Shaping a small binder for the ABM domain of NP_2262A

The binder covers part of a beta sheet on its target, a mostly hydrophobic face bordered by an exposed strand edge and acidic side chains. That target is the ABM domain of NP_2262A, a putative heme-binding protein from Natronomonas pharaonis. Every structure and effect described here is computed, not measured.

Target sequence: GTMGMFYTVKPDYREDFVETFDEVGGLLADMDGHLETQLMVNEDDENDMFIASQWRDKEAAMAFFRSDAFRETVEYGREVLADRPRHVF

Starting binder, 66 residues: MTKAEAKLLGKKTLKKLGIDPDTPYKAYYNKTGTEVHFQVDHRGYLVSVVIDYNRPDEPEVRVYEQ

A model of the two together, with the target as the first chain:
Amino acid sequence: GTMGMFYTVKPDYREDFVETFDEVGGLLADMDGHLETQLMVNEDDENDMFIASQWRDKEAAMAFFRSDAFRETVEYGREVLADRPRHVF
Amino acid sequence: MTKAEAKLLGKKTLKKLGIDPDTPYKAYYNKTGTEVHFQVDHRGYLVSVVIDYNRPDEPEVRVYEQ
Repeated sequence: GTMGMFYTVKPDYREDFVETFDEVGGLLADMDGHLETQLMVNEDDENDMFIASQWRDKEAAMAFFRSDAFRETVEYGREVLADRPRHVF
Repeated sequence: MTKAEAKLLGKKTLKKLGIDPDTPYKAYYNKTGTEVHFQVDHRGYLVSVVIDYNRPDEPEVRVYEQ
């Protein structure tokens, strides 16, 4: 299944957000059920980002979203995001 | 396929779905410039048209509605 998340990043923290995504991507690469995760950027607003994540099934994706690793990214996000992330799909 | 061609294909796909081609949309591109997500709010729900143009002769089109 495919999961998506929209993020509005504070301009001062854009680089930090991208670096954090790269670190989480390293963790995801070895996770069971993970297929691919991509950071995508709005062509008209470099702080408007979308993360598309593909998983073998919905349960694998949900296990990640309930994990301590994801919880840590949510707490980090409170400092660097202008708005609460919105998930889709 | 080029970025410009992928953009045109995305707009054509929206029109084929009955969505006004002048409807405001957001286009999100991946780092390598080989995939784009066109996202439009249509009648209160999100429509996403995904064009994977990594292979020049074989673009893949996916549509998600939520």

Target residues are always labelled as such, and all others belong to the binder. Initially, Ala27 and Tyr29 in the binder's first strand form backbone hydrogen bonds with target Glu43 and Val41. Between them, Tyr28 lies across a patch that includes target Phe6, Met40 and Phe50, and hydrogen-bonds to target Asp48. Each variant is made from the best binder so far, the working design, and compared with it.

Do phenylalanine in place of Tyr25 and threonine in place of Glu35 leave binding unchanged? Yes, predicted binding is about the same, and neither is kept. Loop position 25 has no steady target contact either way. In the second strand, the shorter threonine largely gives up glutamate's hydrogen bond to target Gln38 and its contact with target Met40, suggesting that these are dispensable.

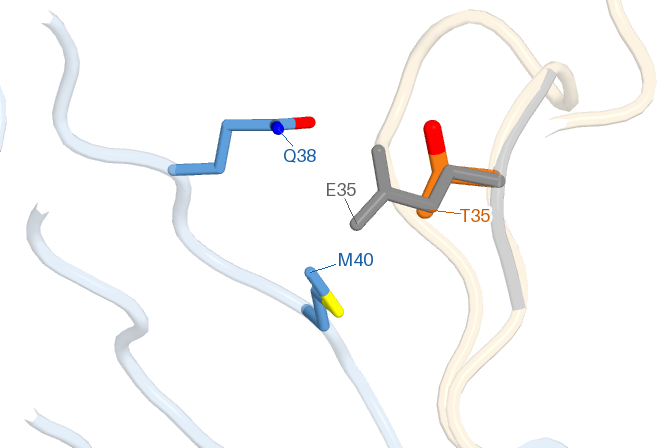
Threonine in place of Glu35 near target Gln38 and Met40, with the old side chain gray, the new one orange and target residues blue. Each close-up shows one of several predicted models, with close polar atoms joined by dashes; only those that persist from model to model count as bonds in the text.

Does binding get worse or better with phenylalanine in place of Gln39? Slightly better, the prediction says, and the mutation is kept. Glutamine on this second-strand site touches target Phe6, while phenylalanine also reaches target Phe50. A ring plausibly suits these aromatic neighbours better than a polar amide.

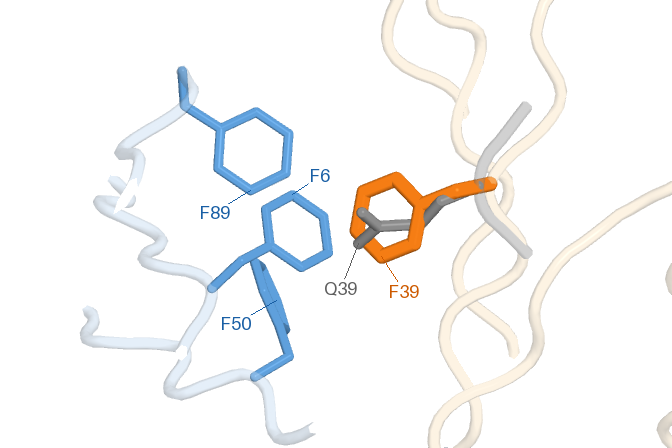
Phenylalanine in place of Gln39, with target Phe6, Phe50 and Phe89.

Might lysine in place of Ala27 and asparagine in place of Tyr29 be expected to weaken binding? Yes, poorer binding is expected, so both are dropped. The backbone bonds survive, and target Glu43 gains a salt bridge from the lysine and a hydrogen bond from the asparagine. However, it loses the tyrosine ring and its salt bridge with Lys7, so the new contacts may merely displace better ones.

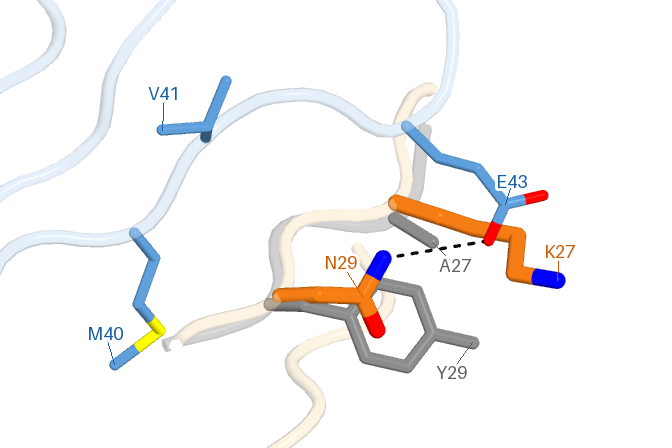
Lysine in place of Ala27 and asparagine in place of Tyr29, with target Met40, Val41 and Glu43.

What do leucine in place of Gly10 and glutamine in place of His37 do to the interaction? They tighten the modelled interaction slightly, and both are kept. Glutamine, in the second strand, rests against target Met40 and Phe50 as histidine does, and position 10 makes no lasting target contact, so contacts do not explain the gain. Leucine might steady the binder's helix better than flexible glycine.

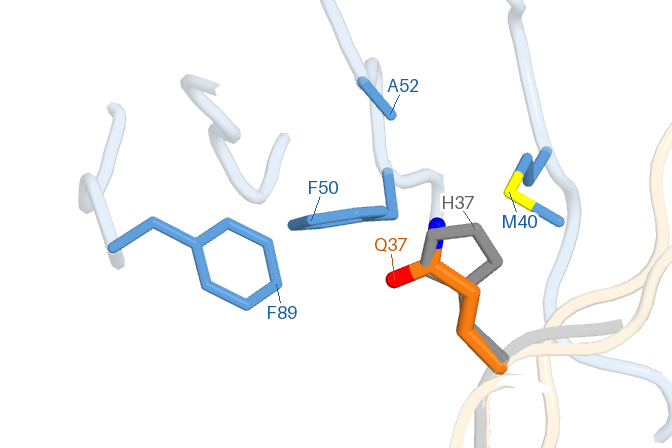
Glutamine in place of His37, with target Met40, Phe50, Ala52 and Phe89.

Can a variant with isoleucine in place of Glu35 and histidine in place of Gln37 out-bind the working design? No, a tie is predicted, and it is set aside. Isoleucine trades the hydrogen bond to target Gln38 for nonpolar contact, and histidine meets the same residues as glutamine. Asn30 also lets go of target Gln38 and Met40, with no evident net cost.

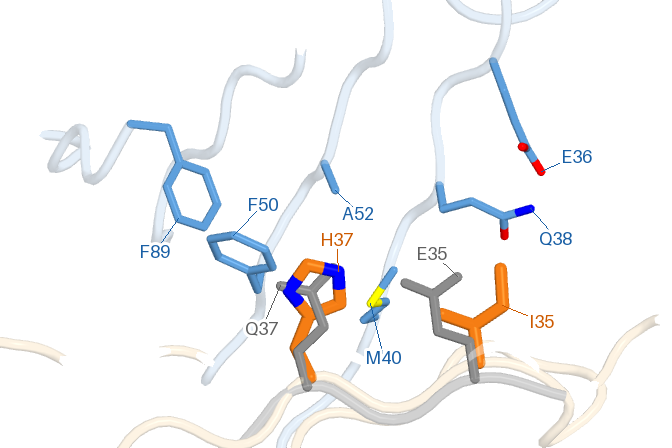
Isoleucine in place of Glu35 and histidine in place of Gln37, with target Glu36, Gln38, Met40, Phe50, Ala52 and Phe89.

Would arginine in place of Lys31 and lysine in place of Arg55 be worth keeping? Yes, predicted binding improves, and both loop mutations join the working design. Lys31 only grazes target Asp22 and Leu39. The longer arginine forms a salt bridge with that aspartate, on a target helix, and lies against target Phe21 and Leu39. Position 55 stays off the interface, which makes arginine the likelier cause, though it is not tested alone.

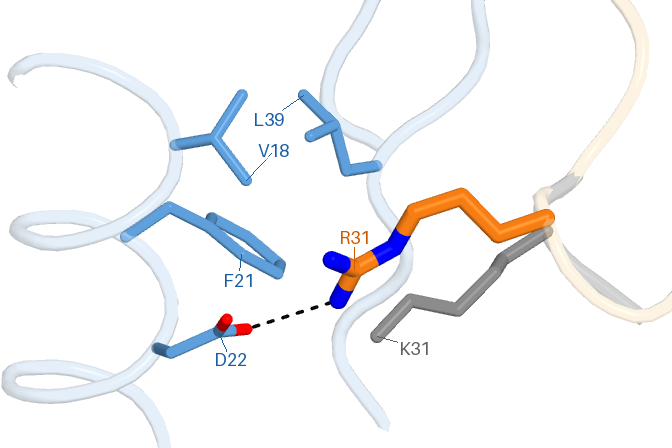
Arginine in place of Lys31, with target Val18, Phe21, Asp22 and Leu39.

Is binding unchanged by glutamate in place of Leu8 and valine in place of Asn54? Yes, computed binding hardly moves, and neither is adopted. Helix position 8 and loop position 54 have no steady hold on the target before or after.

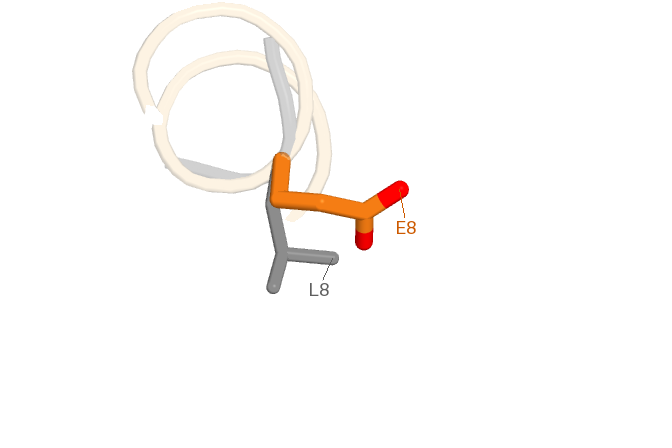
Glutamate in place of Leu8, with no target residue close enough to draw.

Is binding worse or better with asparagine in place of Lys26 and tyrosine in place of Gln37? Most likely neither, by the prediction, so the working design stands. First-strand position 26 only skims the target in either form. Tyrosine keeps contact with target Met40 and Phe50 and adds target Ala52, but losses elsewhere, including Lys7's salt bridge, may offset this.

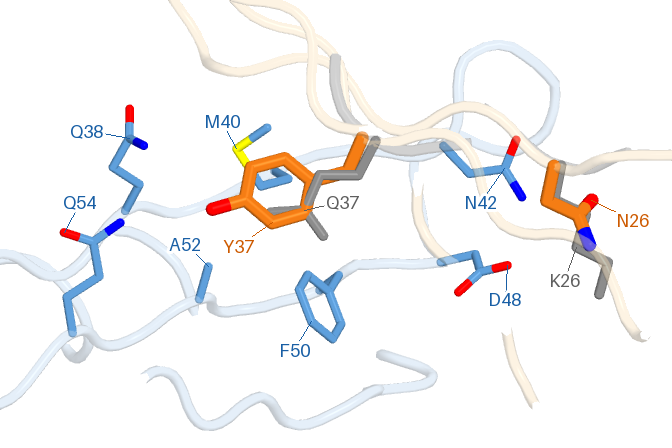
Asparagine in place of Lys26 and tyrosine in place of Gln37, with target Gln38, Met40, Asn42, Asp48, Phe50, Ala52 and Gln54.

Might a variant with aspartate in place of Lys7 and valine in place of Tyr29 bind more poorly? No, similar binding is expected, and it is not carried forward. Both positions lose their contact with target Glu43, but valine preserves the backbone bond to target Val41. Lys3, on the same helix as position 7, takes over the salt bridge and perhaps compensates.

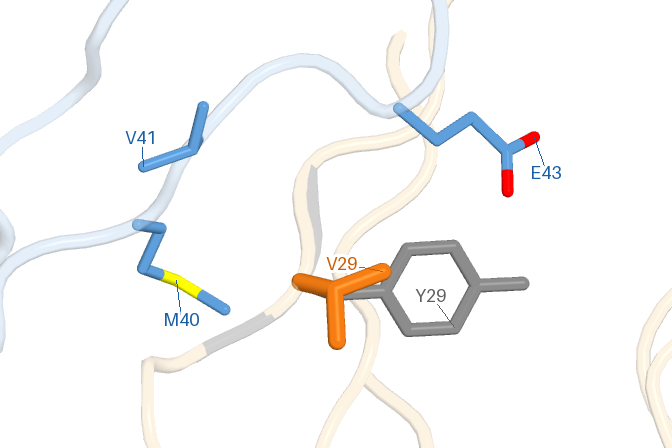
Valine in place of Tyr29, with target Met40, Val41 and Glu43.

What happens to the interaction with asparagine in place of Lys26 and leucine in place of Tyr28? It is predicted to loosen, and both are discarded. Leucine stays on the hydrophobic patch but loses target Phe6 and, having no hydroxyl, the hydrogen bond to target Asp48. That is the probable cause, since the marginal Asn26 also appears in an earlier tie.

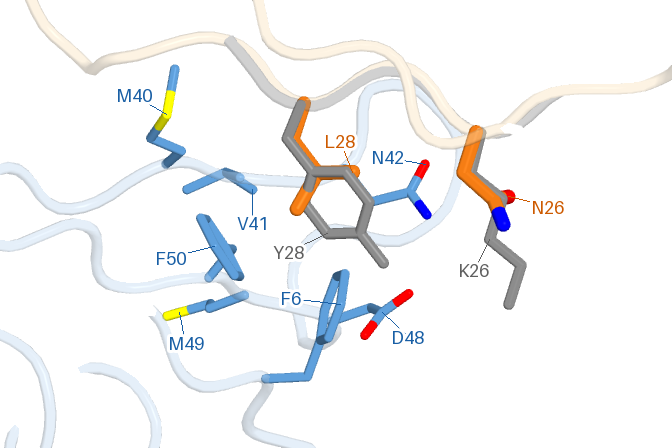
Asparagine in place of Lys26 and leucine in place of Tyr28, with target Phe6, Met40, Val41, Asn42, Asp48, Met49 and Phe50.

Can a variant with arginine in place of Lys3, alanine in place of Ser48, asparagine in place of Asp52 and isoleucine in place of Glu65 out-bind the working design? Yes, by a slight predicted margin, and all are kept. Arg3 turns a glancing contact with target Glu43 into a salt bridge. Position 65, in the fourth strand, gains a backbone hydrogen bond with target Phe89, possibly because isoleucine favors a strand conformation. Third-strand positions 48 and 52 remain out of steady contact, and no single mutation can be credited.

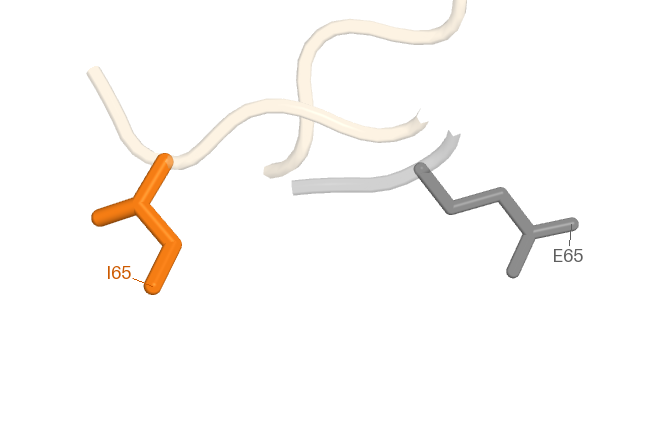
Isoleucine in place of Glu65, with the old binder laid onto the new pose and no target residue near enough to draw.

Would asparagine in place of Ala27, phenylalanine in place of Asn30, and leucine in place of both Phe39 and Tyr64 be worth keeping? No, predicted binding declines sharply. The original residues span the interface, meeting target Glu43, Gln38, Phe6, Phe50, Val88 and Phe89. The variant cannot be placed reliably on the target, so the damage cannot be traced to any one mutation.

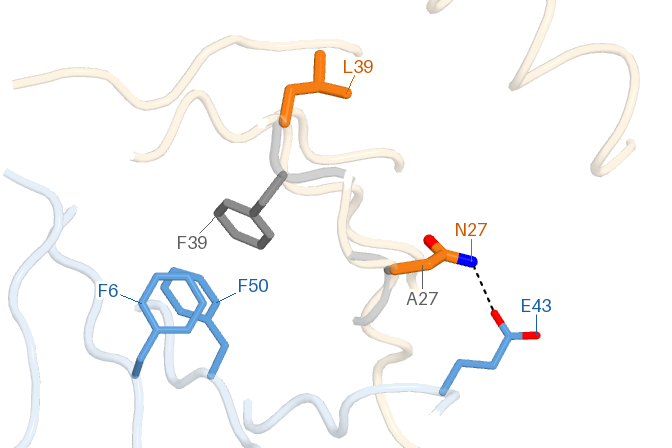
Asparagine in place of Ala27 and leucine in place of Phe39, with target Phe6, Glu43 and Phe50.

Does serine in place of Arg62 leave binding unchanged? Yes, modelled binding is much the same, and arginine stays. The short serine loses the fourth strand's contact with target Thr2, which appears to matter little, while other contacts come and go.

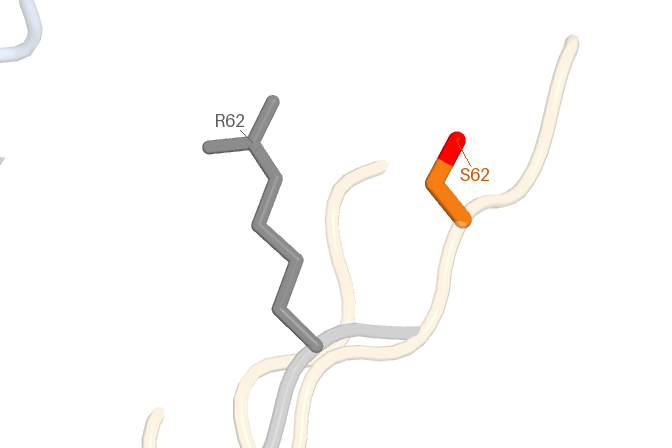
Serine in place of Arg62, with the old binder laid onto the new pose and no target residue near enough to draw.

Does binding get worse or better with histidine in place of Gln37 on its own? Far worse, according to the prediction, so glutamine stays. Glutamine touches target Met40, whereas histidine here finds no steady partner, and Asn30 and Glu35 lose their hydrogen bonds to target Gln38. Histidine is tolerated in earlier designs, so its effect seems to depend on the surrounding sequence. The contacts do not fully explain so large a drop.

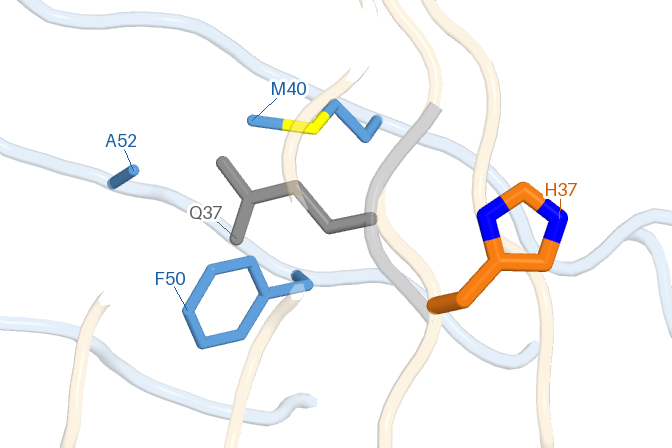
Histidine in place of Gln37, with target Met40, Phe50 and Ala52.

Might asparagine in place of Tyr28 and tryptophan in place of Val36 weaken binding? Yes, much poorer binding is expected, and both are rejected. No dependable bound arrangement emerges. A small, polar asparagine presumably cannot cover tyrosine's hydrophobic patch, and bulky tryptophan may disturb the second strand, where valine just brushes target Met40.

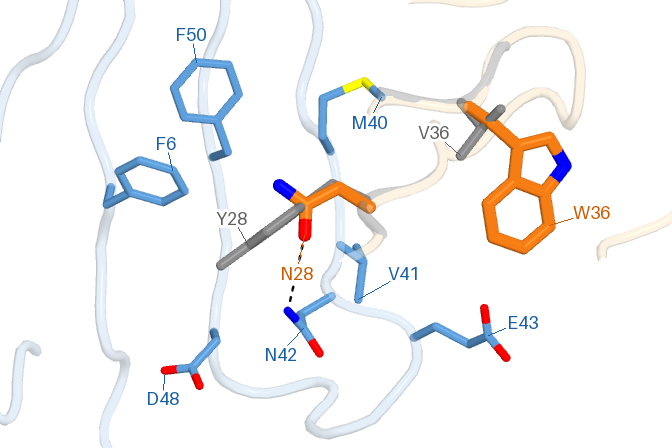
Asparagine in place of Tyr28 and tryptophan in place of Val36, with target Phe6, Met40, Val41, Asn42, Glu43, Asp48 and Phe50.

What do isoleucine in place of Tyr28 and leucine in place of Arg62 do to the interaction? They greatly loosen the computed interaction, and neither is kept. Isoleucine retains much of the patch but loses target Asp48 and Met49, and Ala27's backbone bond and Arg3's salt bridge to target Glu43 disappear. Leu62 still touches target Thr2, and that position tolerates serine, so suspicion falls on position 28.

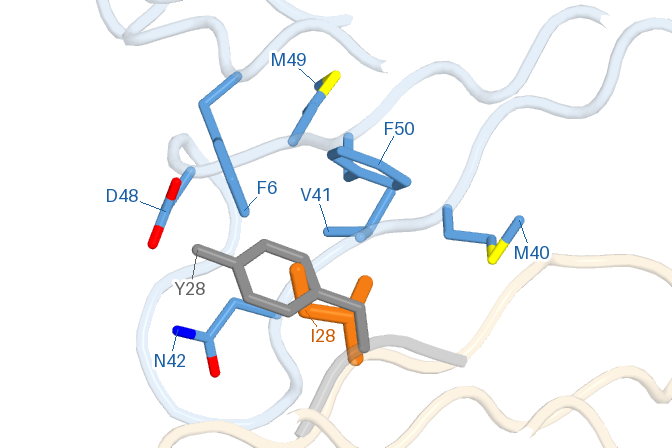
Isoleucine in place of Tyr28, with target Phe6, Met40, Val41, Asn42, Asp48, Met49 and Phe50.

Can a variant with asparagine in place of Phe39 and leucine in place of Tyr53 out-bind the working design? No, it is predicted to tie and is not adopted. Asparagine scarcely reaches the ring's partners, target Phe6 and Phe50, and loop position 53 stays off the interface. The ring's contribution seems modest, and new contacts, such as Gln37 with target Phe50, may replace it.

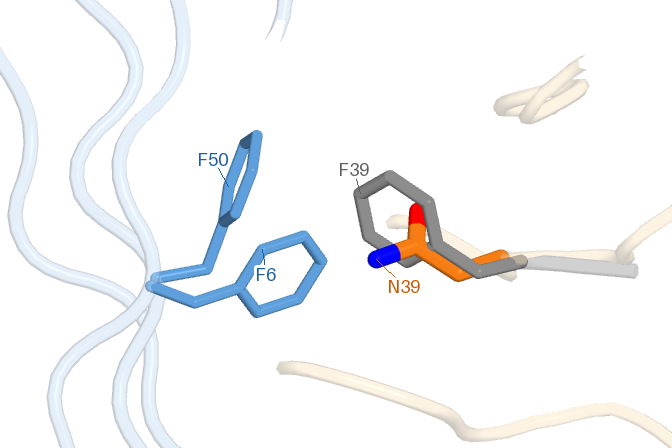
Asparagine in place of Phe39, with target Phe6 and Phe50.

The best design overall carries Arg3, Leu10, Arg31, Gln37, Phe39, Ala48, Asn52, Lys55 and Ile65. It is predicted to bind far better than the starting binder, with a confidently modelled interface.

Final sequence: MTRAEAKLLLKKTLKKLGIDPDTPYKAYYNRTGTEVQFFVDHRGYLVAVVINYNKPDEPEVRVYIQ

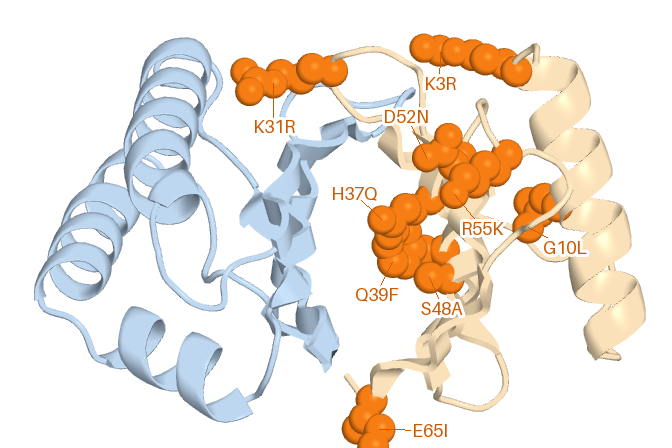
The final complex, with the target pale blue, the binder pale orange and side chains that differ from the start as orange spheres.

What does this target want from a binder? The predictions favor a strand paired through positions 27 and 29 with target Glu43 and Val41, and a tyrosine at 28 whose ring covers target Phe6, Met40 and Phe50 while it hydrogen-bonds to target Asp48. Phenylalanine at 39 adds a little to that hydrophobic cluster, and glutamine is the best-supported choice at 37.

Around this centre, they favor arginine at 31 for target Asp22, a positive side chain at 3 or 7 for target Glu43, and a strand-forming residue at 65 beside target Phe89, although that evidence comes from combined mutations. They argue against smaller aliphatic or polar residues at 28, lysine at 27 together with asparagine at 29, histidine at 37 in the final setting, and the combined replacement of positions 27, 30, 39 and 64.